# Fitting a nanobody to a loop-rich patch on an acyltransferase

How do you grip a protein surface that is mostly loop? This patch on an acyltransferase mixes charged side chains, backbone groups, a proline and a few greasy residues. A binder has to cover the nonpolar parts while offering partners to the polar groups it takes out of water.

Target sequence: MRKLVACICYFFYNLGPRWLPNSDPVYFRWTKWIRYLFARGIVQKCGRNVNFQNRARFGFSLSIGDNSGVGENCRIGANTIIGNNVLMAPDVIICTENHRYTIESFDGFIKKRVVIDDNVWIGYRAIILPGVHIGHNAIVGAGAVVTKDVPAYAIVGGVPAKLLKMRTDLSEH

Starting nanobody: QVQLVETGGGLVQPGGSLRLSCTASGFTGPIKYSTWYRQAPGKQRELVAVIYTDDGEANYTDSVRGRFTISRDNTKNMVYLQMNSLKPEDTAVYYCNVNNNYSWGQGTQVTVSS

Folding the sequences together gives this model.
Amino acid sequence: MRKLVACICYFFYNLGPRWLPNSDPVYFRWTKWIRYLFARGIVQKCGRNVNFQNRARFGFSLSIGDNSGVGENCRIGANTIIGNNVLMAPDVIICTENHRYTIESFDGFIKKRVVIDDNVWIGYRAIILPGVHIGHNAIVGAGAVVTKDVPAYAIVGGVPAKLLKMRTDLSEH
Amino acid sequence: QVQLVETGGGLVQPGGSLRLSCTASGFTGPIKYSTWYRQAPGKQRELVAVIYTDDGEANYTDSVRGRFTISRDNTKNMVYLQMNSLKPEDTAVYYCNVNNNYSWGQGTQVTVSS
């Protein structure tokens, strides 16, 4: 019966909640909770206080932890695991190779999940390739194409993404 | 499950050298990359070096570039950090990791002091 509930939530989510305004403006903050209500019924595992921004695409196999966010118009491939306190900017694409969100390999079909650990920041329009594991407290720069695993505390950027520097800004808050 | 054991630390004078070793056990899959981190008293844990298993590409934080060398012995499943020209600023507990495992070893103390 979880499949039935997930399908119902998916259907109603795409009728309205997905298209409600972005929740960043104060007077639209309520849209976050409307989308959360339906999205938590869709995904495989959902933490508390997760922000599914407008137009984001995700499916039934997503796992996402507490206080994380999926940015506006992000596309998340199947079987992706996202940890706690992950910030994902708009237009991020996570490729896992087995659905319409990935480019198929030439030598057959490869399905590799992406894992994003806790406290990761993913910048605007970053693309995460299949099988990548992003270590905790890492930062992925805007526009980066991540082809290899990212060590914890690394800041990576570019195409293909390379180590730029060490994260030292954990006390900014 | 995954266990990381760091060895090779010790007390050394400035300009000296140490070679740290790391043994990883309890993995059920391939090791894609290996890392060394360090944590000085009162400071946050920081990435020192990374090496990728597939092509041997290595990267270092700026403060150790040219002085430290990360390497891996695939036949022994060992990760090394050769530390040369040590400075007092290198004093810290050093930790290895593989595949961003959430578990940490005890670390190995490196103290650079005259």

All structures and binding outcomes here came from computational prediction, with no laboratory measurement behind them.

Numbering runs sequentially along each chain, without an antibody scheme. The nanobody ends at residue 114, so every higher number belongs to the target. Each trial was compared with the parent, meaning the best design up to that point.

In the starting model, the nanobody's Lys32 paired with the target's Asp149, while Asp54, Asp55 and Glu57 gathered around Lys148. Tyr33, Thr35, Leu47 and Val50 lay against the target's Pro151, and Tyr52 and Asn100 hydrogen-bonded to the neighbouring backbone.

## 1. Position 33

Threonine in place of Tyr33, in CDR1, gave a large predicted gain. The tyrosine had rested on the target's Asp149 and Pro151, whereas threonine only grazed Asp149. Meanwhile Tyr52 picked up packing against Asp149, and Asn100 against His133. A plausible reading is that the ring had crowded the interface and a smaller side chain let its neighbours settle. This design became the parent.

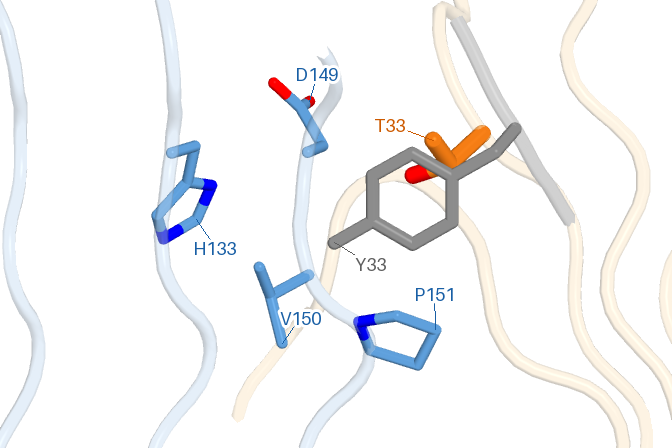
Threonine (orange) in place of Tyr33 (gray), with the target's His133, Asp149, Val150 and Pro151 in blue. Only one of the repeated predictions is pictured each time, with dashes for its possible hydrogen bonds; the text counts only contacts that most of the models share.

## 2. Position 34

Methionine in place of Ser34 left predicted binding about the same. Although this CDR1 position sat between residues that touched the target, neither side chain made a lasting contact, so the extra hydrophobic bulk apparently had nothing on the target to cover. The parent stayed.

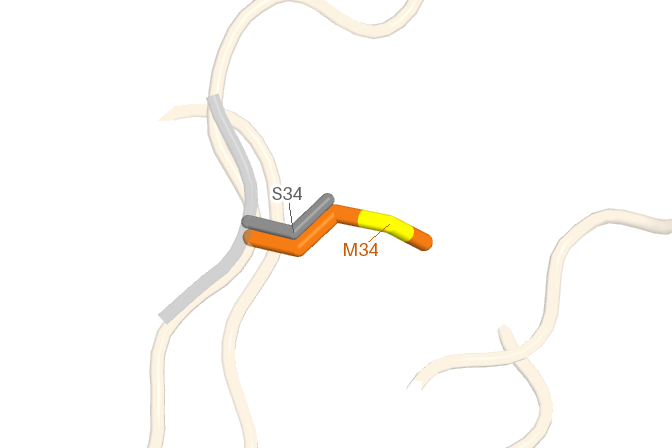
Methionine in place of Ser34, with no target residue near enough to draw.

## 3. Position 53

With serine in place of Thr53, in CDR2, the predicted effect was neutral. The mutation removed a methyl group from a residue that had no steady hold on the target before or after. It was not kept.

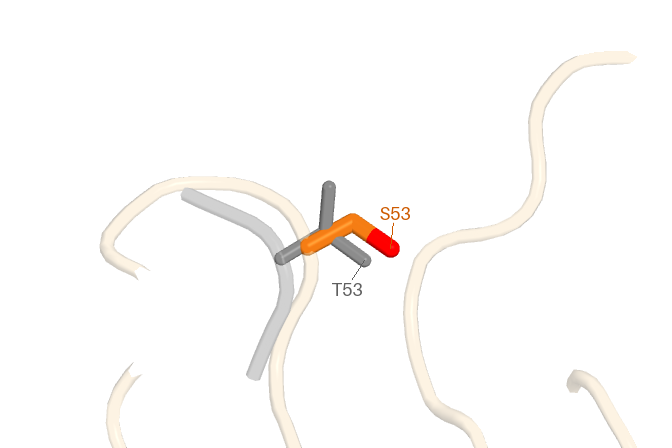
Serine in place of Thr53, with no target residue within drawing range.

## 4. Positions 30, 34 and 58

Isoleucine in place of Pro30, methionine in place of Ser34 and isoleucine in place of Ala58 together made no appreciable predicted difference. None of these positions engaged the target in either form. Elsewhere, Glu57 gained packing on the target's Lys148 and Thr35 slipped off Pro151, but the rearrangement did not displace the parent.

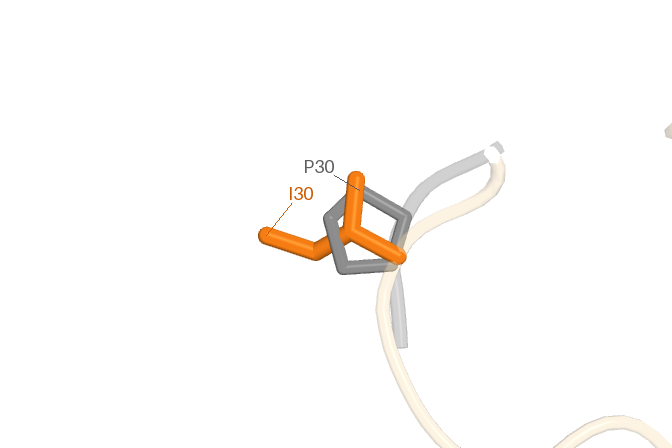
Isoleucine in place of Pro30, with no target residue close enough to show.

## 5. Positions 52, 55 and 99

Histidine in place of Tyr52, asparagine in place of Asp55 and leucine in place of Asn99 produced a large predicted loss. His52 still touched the target's Asp149 but lost the bond to its backbone and the packing on Lys148. Uncharged Asn55 gave up the salt bridge to Lys148.

Leu99, in CDR3, leaned on His133 and Asp149, and the whole nanobody shifted. New backbone hydrogen bonds reached the target's Asp117 and His136, while Lys32 lost its links to Gly131 and Asp149, and Asp54 its salt bridge. The new contacts seemed a poor trade, though no single mutation could be blamed.

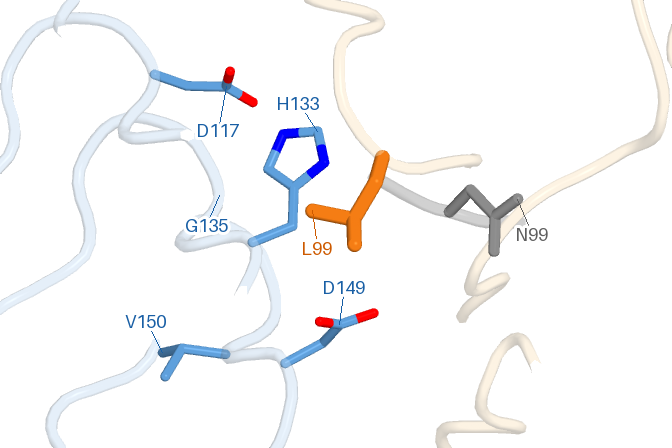
Leucine in place of Asn99, beside the target's Asp117, His133, Gly135, Asp149 and Val150.

## 6. Positions 52, 55 and 100

The predicted effect was strongly negative for histidine in place of Tyr52, asparagine in place of Asp55 and phenylalanine in place of Asn100. Again the bond to the target's Asp149 backbone and Asp55's salt bridge to Lys148 disappeared. Phe100 spread across the target from His133 to Pro151, but lacked asparagine's hydrogen bonds to the Val150 and Ala152 backbone. Tyr102 also lost its bond to the Asp118 backbone. Covering polar groups without pairing them is generally costly, and may have contributed here.

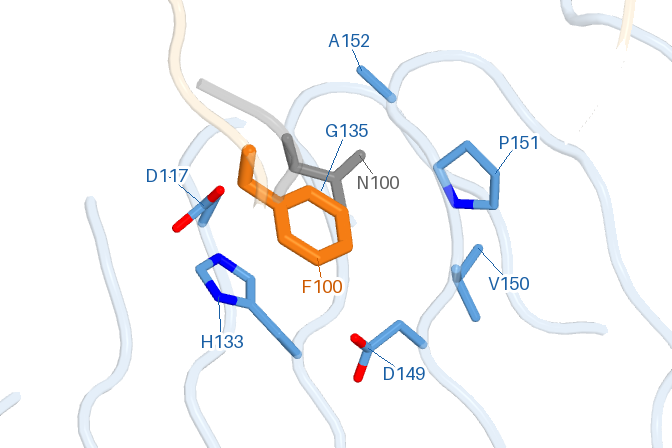
Phenylalanine in place of Asn100, near the target's His133, Gly135, Asp149, Val150, Pro151 and Ala152.

## 7. Position 52

Asparagine in place of Tyr52, on its own, caused a large predicted loss. Tyrosine had lain against the target's Lys148 and Asp149 and hydrogen-bonded to the Asp149 backbone. The shorter asparagine hardly reached either residue, and both Asp54's salt bridge and Asn100's packing on His133 vanished. This CDR2 position appeared to need tyrosine's reach and flat face as well as a polar group.

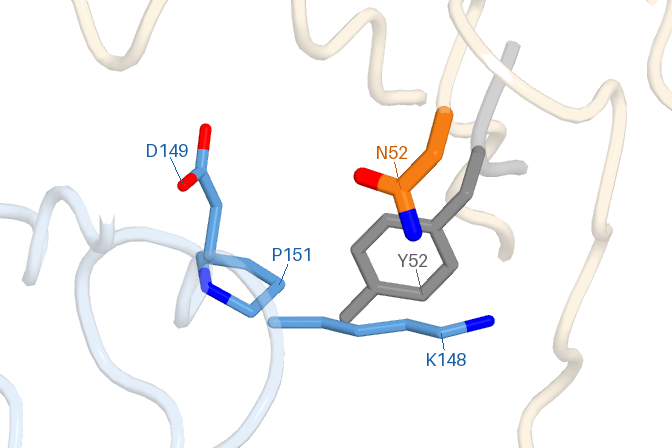
Asparagine in place of Tyr52, facing the target's Lys148, Asp149 and Pro151.

## 8. Positions 32, 58 and 102

Threonine in place of Lys32, threonine in place of Ala58 and arginine in place of Tyr102 brought neither a predicted gain nor a loss. Thr32 gave up the salt bridge to the target's Asp149 and the bond to the Gly131 backbone. Arg102 left tyrosine's contacts with Asp117, Asp118 and His136 behind, and position 58 stayed out of contact.

Tyr37 gained packing on the target's Tyr153, while Tyr52 stopped packing on Asp149. Asn100 left Pro151 and swapped its Ala152 backbone bond for one to His133. The new contacts may have offset the lost ones, and the parent was retained.

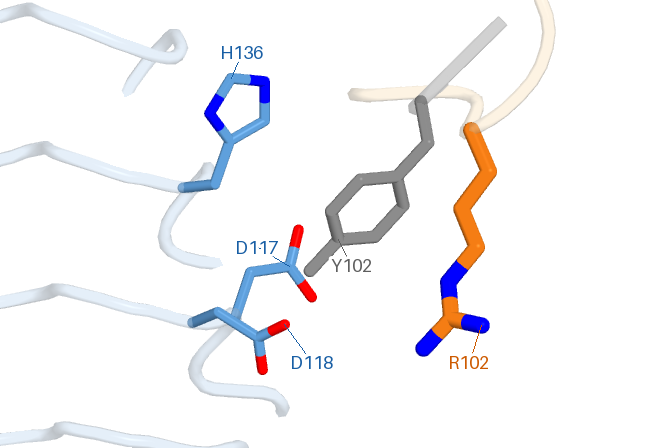
Arginine in place of Tyr102, with the target's Asp117, Asp118 and His136.

## 9. Position 35

Aspartate in place of Thr35 had a strongly negative predicted effect. Threonine had sat against the target's Pro151. Aspartate scarcely met it, and Asn100 came off the proline too. A carboxylate is expensive to take out of water, and a proline ring offers it no hydrogen bond in return, which probably explains the mismatch.

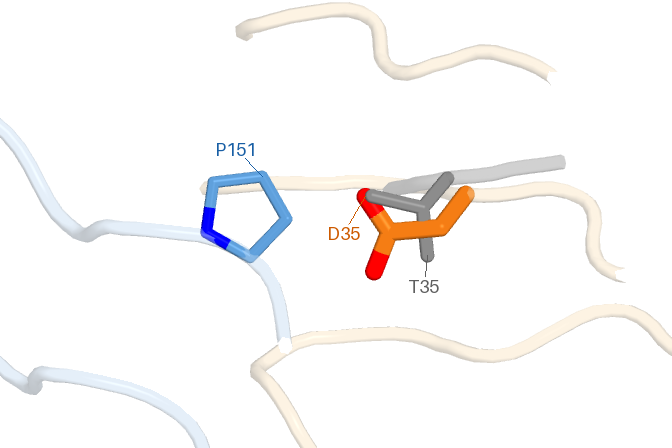
Aspartate in place of Thr35, next to the target's Pro151.

## 10. Position 35

Arginine in place of Thr35 also gave a large predicted loss. The complex could not be modelled with confidence, so there were no reliable new contacts to read. With both charges faring badly, the spot against the target's Pro151 seemed to favor a compact, neutral residue.

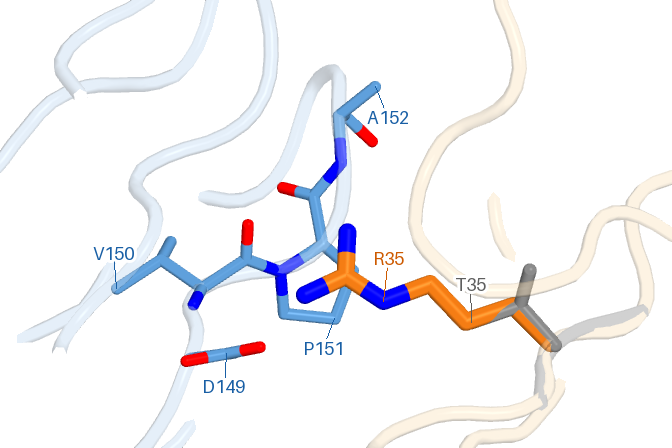
Arginine in place of Thr35, laid onto the parent's pose beside the target's Asp149, Val150, Pro151 and Ala152.

## 11. Positions 55, 100 and 102

A large predicted loss followed from glutamate in place of Asp55, tyrosine in place of Asn100 and glutamine in place of Tyr102. No trustworthy binding arrangement emerged. Replacing an amide that had bonded to the target's Val150 and Ala152 backbone with a bulky ring was a possible cause, as in trial 6, but the effects of the three mutations could not be separated.

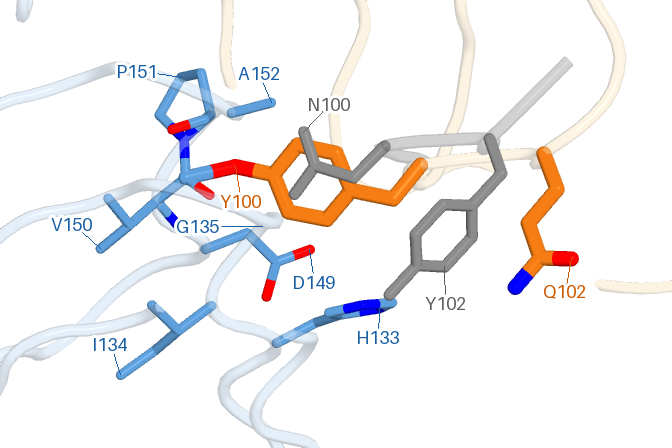
Tyrosine in place of Asn100 and glutamine in place of Tyr102, with the target's His133 to Gly135 and Asp149 to Ala152.

## 12. Positions 54, 58 and 102

Serine in place of Asp54, isoleucine in place of Ala58 and serine in place of Tyr102 yielded a clear predicted gain. Ser54 lost the salt bridge and only brushed the target's Lys148, Ile58 made no steady contact, and Ser102 released Asp117, Asp118 and His136.

The new contacts lay elsewhere. Framework residues Tyr37 and Arg45 packed against the target's Tyr153, and Asn100 traded its contacts with Pro151 and Ala152 for a bond to the His133 backbone. The nanobody may have seated better, but a similar rearrangement in trial 8 had brought no gain, so the contacts explained this only partly. All three mutations went into the new parent, with none individually credited.

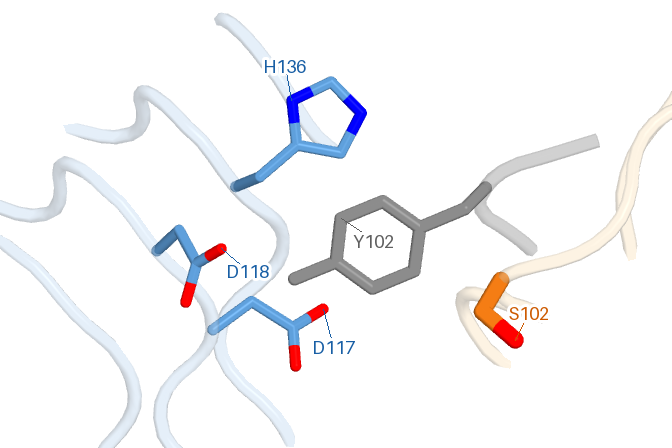
Serine in place of Tyr102, shown with the target's Asp117, Asp118 and His136.

## 13. Position 33

Glycine in place of Thr33 led to a large predicted loss. In the new parent, threonine had hydrogen-bonded to the target's Asp149, and with glycine the nanobody could not be placed confidently. Glycine removed the hydroxyl and may have loosened CDR1 as well. Read alongside trial 1, this suggested that the position wanted a small side chain that could still reach the aspartate.

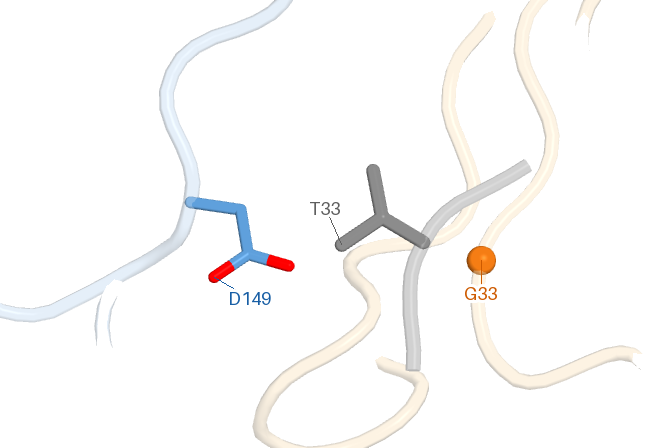
Glycine in place of Thr33, opposite the target's Asp149.

## 14. Position 53

Alanine in place of Thr53 was predicted to change little. Like threonine and serine before it, alanine had no consistent contact with the target, so the hydroxyl here seemed dispensable. The parent kept its threonine.

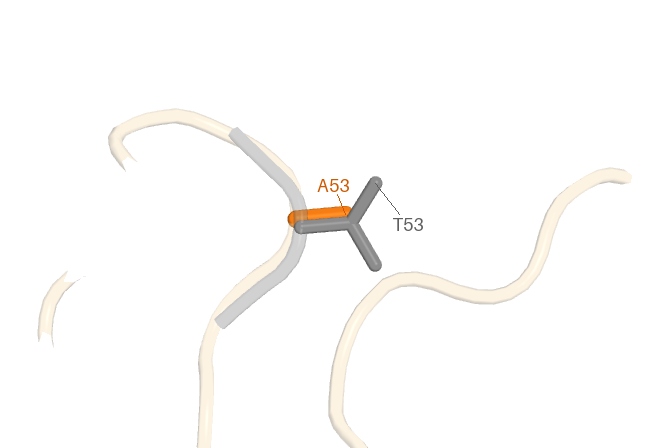
Alanine in place of Thr53, with no target residue near enough to appear.

## 15. Positions 32, 55 and 57

For threonine in place of Lys32, glutamate in place of Asp55 and aspartate in place of Glu57, the predicted effect was plainly negative. Both acids still paired with the target's Lys148, but the shorter Asp57 no longer bridged to Lys162. Thr32 lost lysine's links to Gly131 and Asp149, and hydrogen bonds from Thr33 to Asp149 and from Asn99's backbone to His133 also went.

Thr32 had been tolerated in trial 8, with a different parent and different companions. Here the cost may have come from weakening the hold on Asp149 and Lys162 at once.

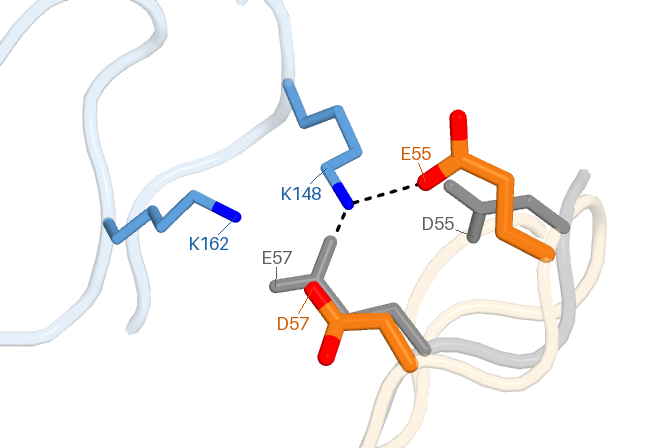
Aspartate in place of Glu57 and glutamate in place of Asp55, with the target's Lys148 and Lys162.

## 16. Position 32

Arginine in place of Lys32 came out level with the parent in predicted binding. It kept the salt bridge to the target's Asp149 but dropped the bond to the Gly131 backbone, which suggested that this bond mattered little while the charge pair held. Lysine stayed.

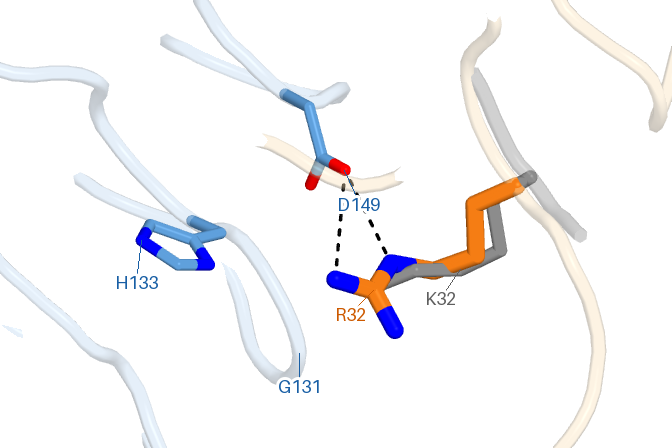
Arginine in place of Lys32, near the target's Gly131, His133 and Asp149.

## 17. Positions 32, 52 and 100

Valine in place of Lys32, tryptophan in place of Tyr52 and leucine in place of Asn100 added up to a large predicted loss. Trp52 preserved tyrosine's packing on the target's Lys148 and its bond to the Asp149 backbone, and also reached Pro151. However, Val32 lost the salt bridge and the Gly131 bond, while Leu100 lay against His133 and Asp149 without asparagine's bonds to the His133 and Val150 backbone. The missing polar pairings were the likelier cause, although tryptophan was never tested alone.

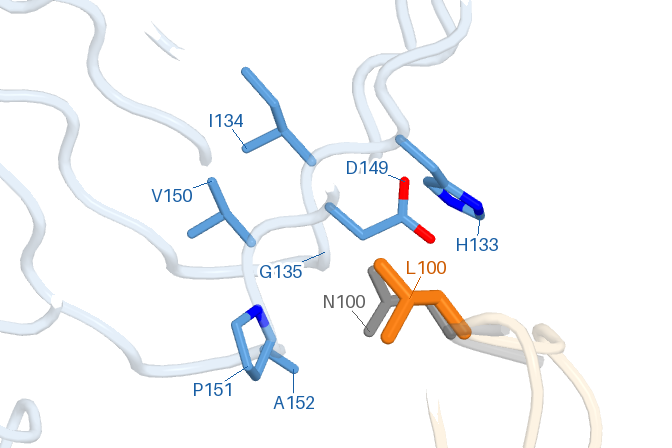
Leucine in place of Asn100, among the target's His133 to Gly135 and Asp149 to Ala152.

## 18. Positions 35, 52 and 100

The combination of valine in place of Thr35, histidine in place of Tyr52 and glycine in place of Asn100 had a strongly negative predicted effect. Valine, similar in shape to threonine, stayed against the target's Pro151. His52 kept the packing on Lys148 but lost the Asp149 backbone bond, and Gly100 lost asparagine's backbone partners and only skimmed His133. The contacts pointed toward positions 52 and 100, without proving valine harmless.

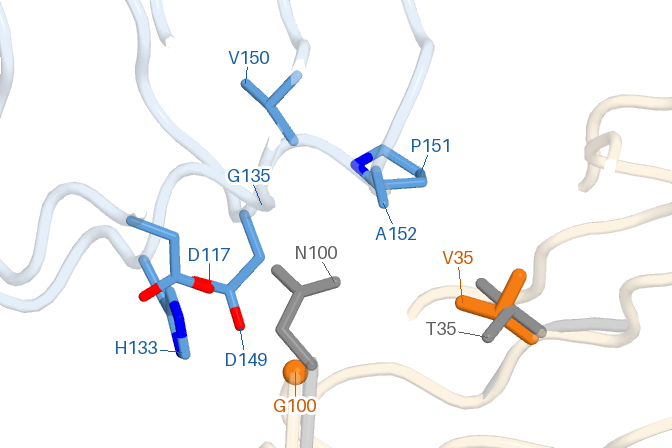
Glycine in place of Asn100 and valine in place of Thr35, with target residues including His133, Gly135, Asp149, Val150 and Pro151.

## What this target wants from a binder

The best design came from trial 12, with threonine in place of Tyr33, serine in place of Asp54, isoleucine in place of Ala58 and serine in place of Tyr102. Its interface was modelled with confidence, and its predicted gain over the start was large.

Final nanobody: QVQLVETGGGLVQPGGSLRLSCTASGFTGPIKTSTWYRQAPGKQRELVAVIYTSDGEINYTDSVRGRFTISRDNTKNMVYLQMNSLKPEDTAVYYCNVNNNSSWGQGTQVTVSS

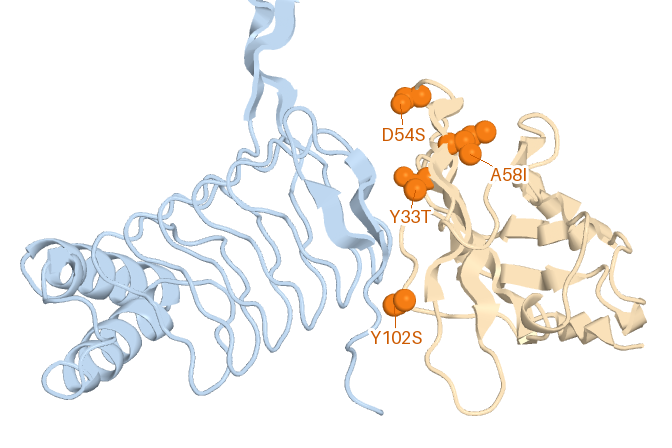
The final complex, with the target in pale blue, the nanobody in pale orange and the side chains that differ from the start as orange spheres.

The predictions favored well-fitted polar groups around the target's Asp149. Threonine at 33 beat both tyrosine and glycine, and lysine or arginine served at 32. Tyrosine was preferred at 52, where it lay on Lys148 and bonded to the target's backbone. So was asparagine at 100, which bonded to the His133 and Val150 backbone. Every design that replaced it suffered a large predicted loss, though always with other mutations present.

Against the target's Pro151, the predictions favored a compact, uncharged residue at 35, alongside Leu47 and Val50. The best model also had framework residues Tyr37 and Arg45 on Tyr153, Asp55 paired with Lys148, and a glutamate at 57 long enough to reach Lys162 too. The original contacts of Asp54 and Tyr102 were expendable, and the mutations tried at 30, 34 and 53 made little difference.

On these predictions, the things to avoid are a charge at 35, a bulky ring or glycine at 33, a short side chain at 52, and trading hydrogen bonds to the target's backbone for hydrophobic bulk.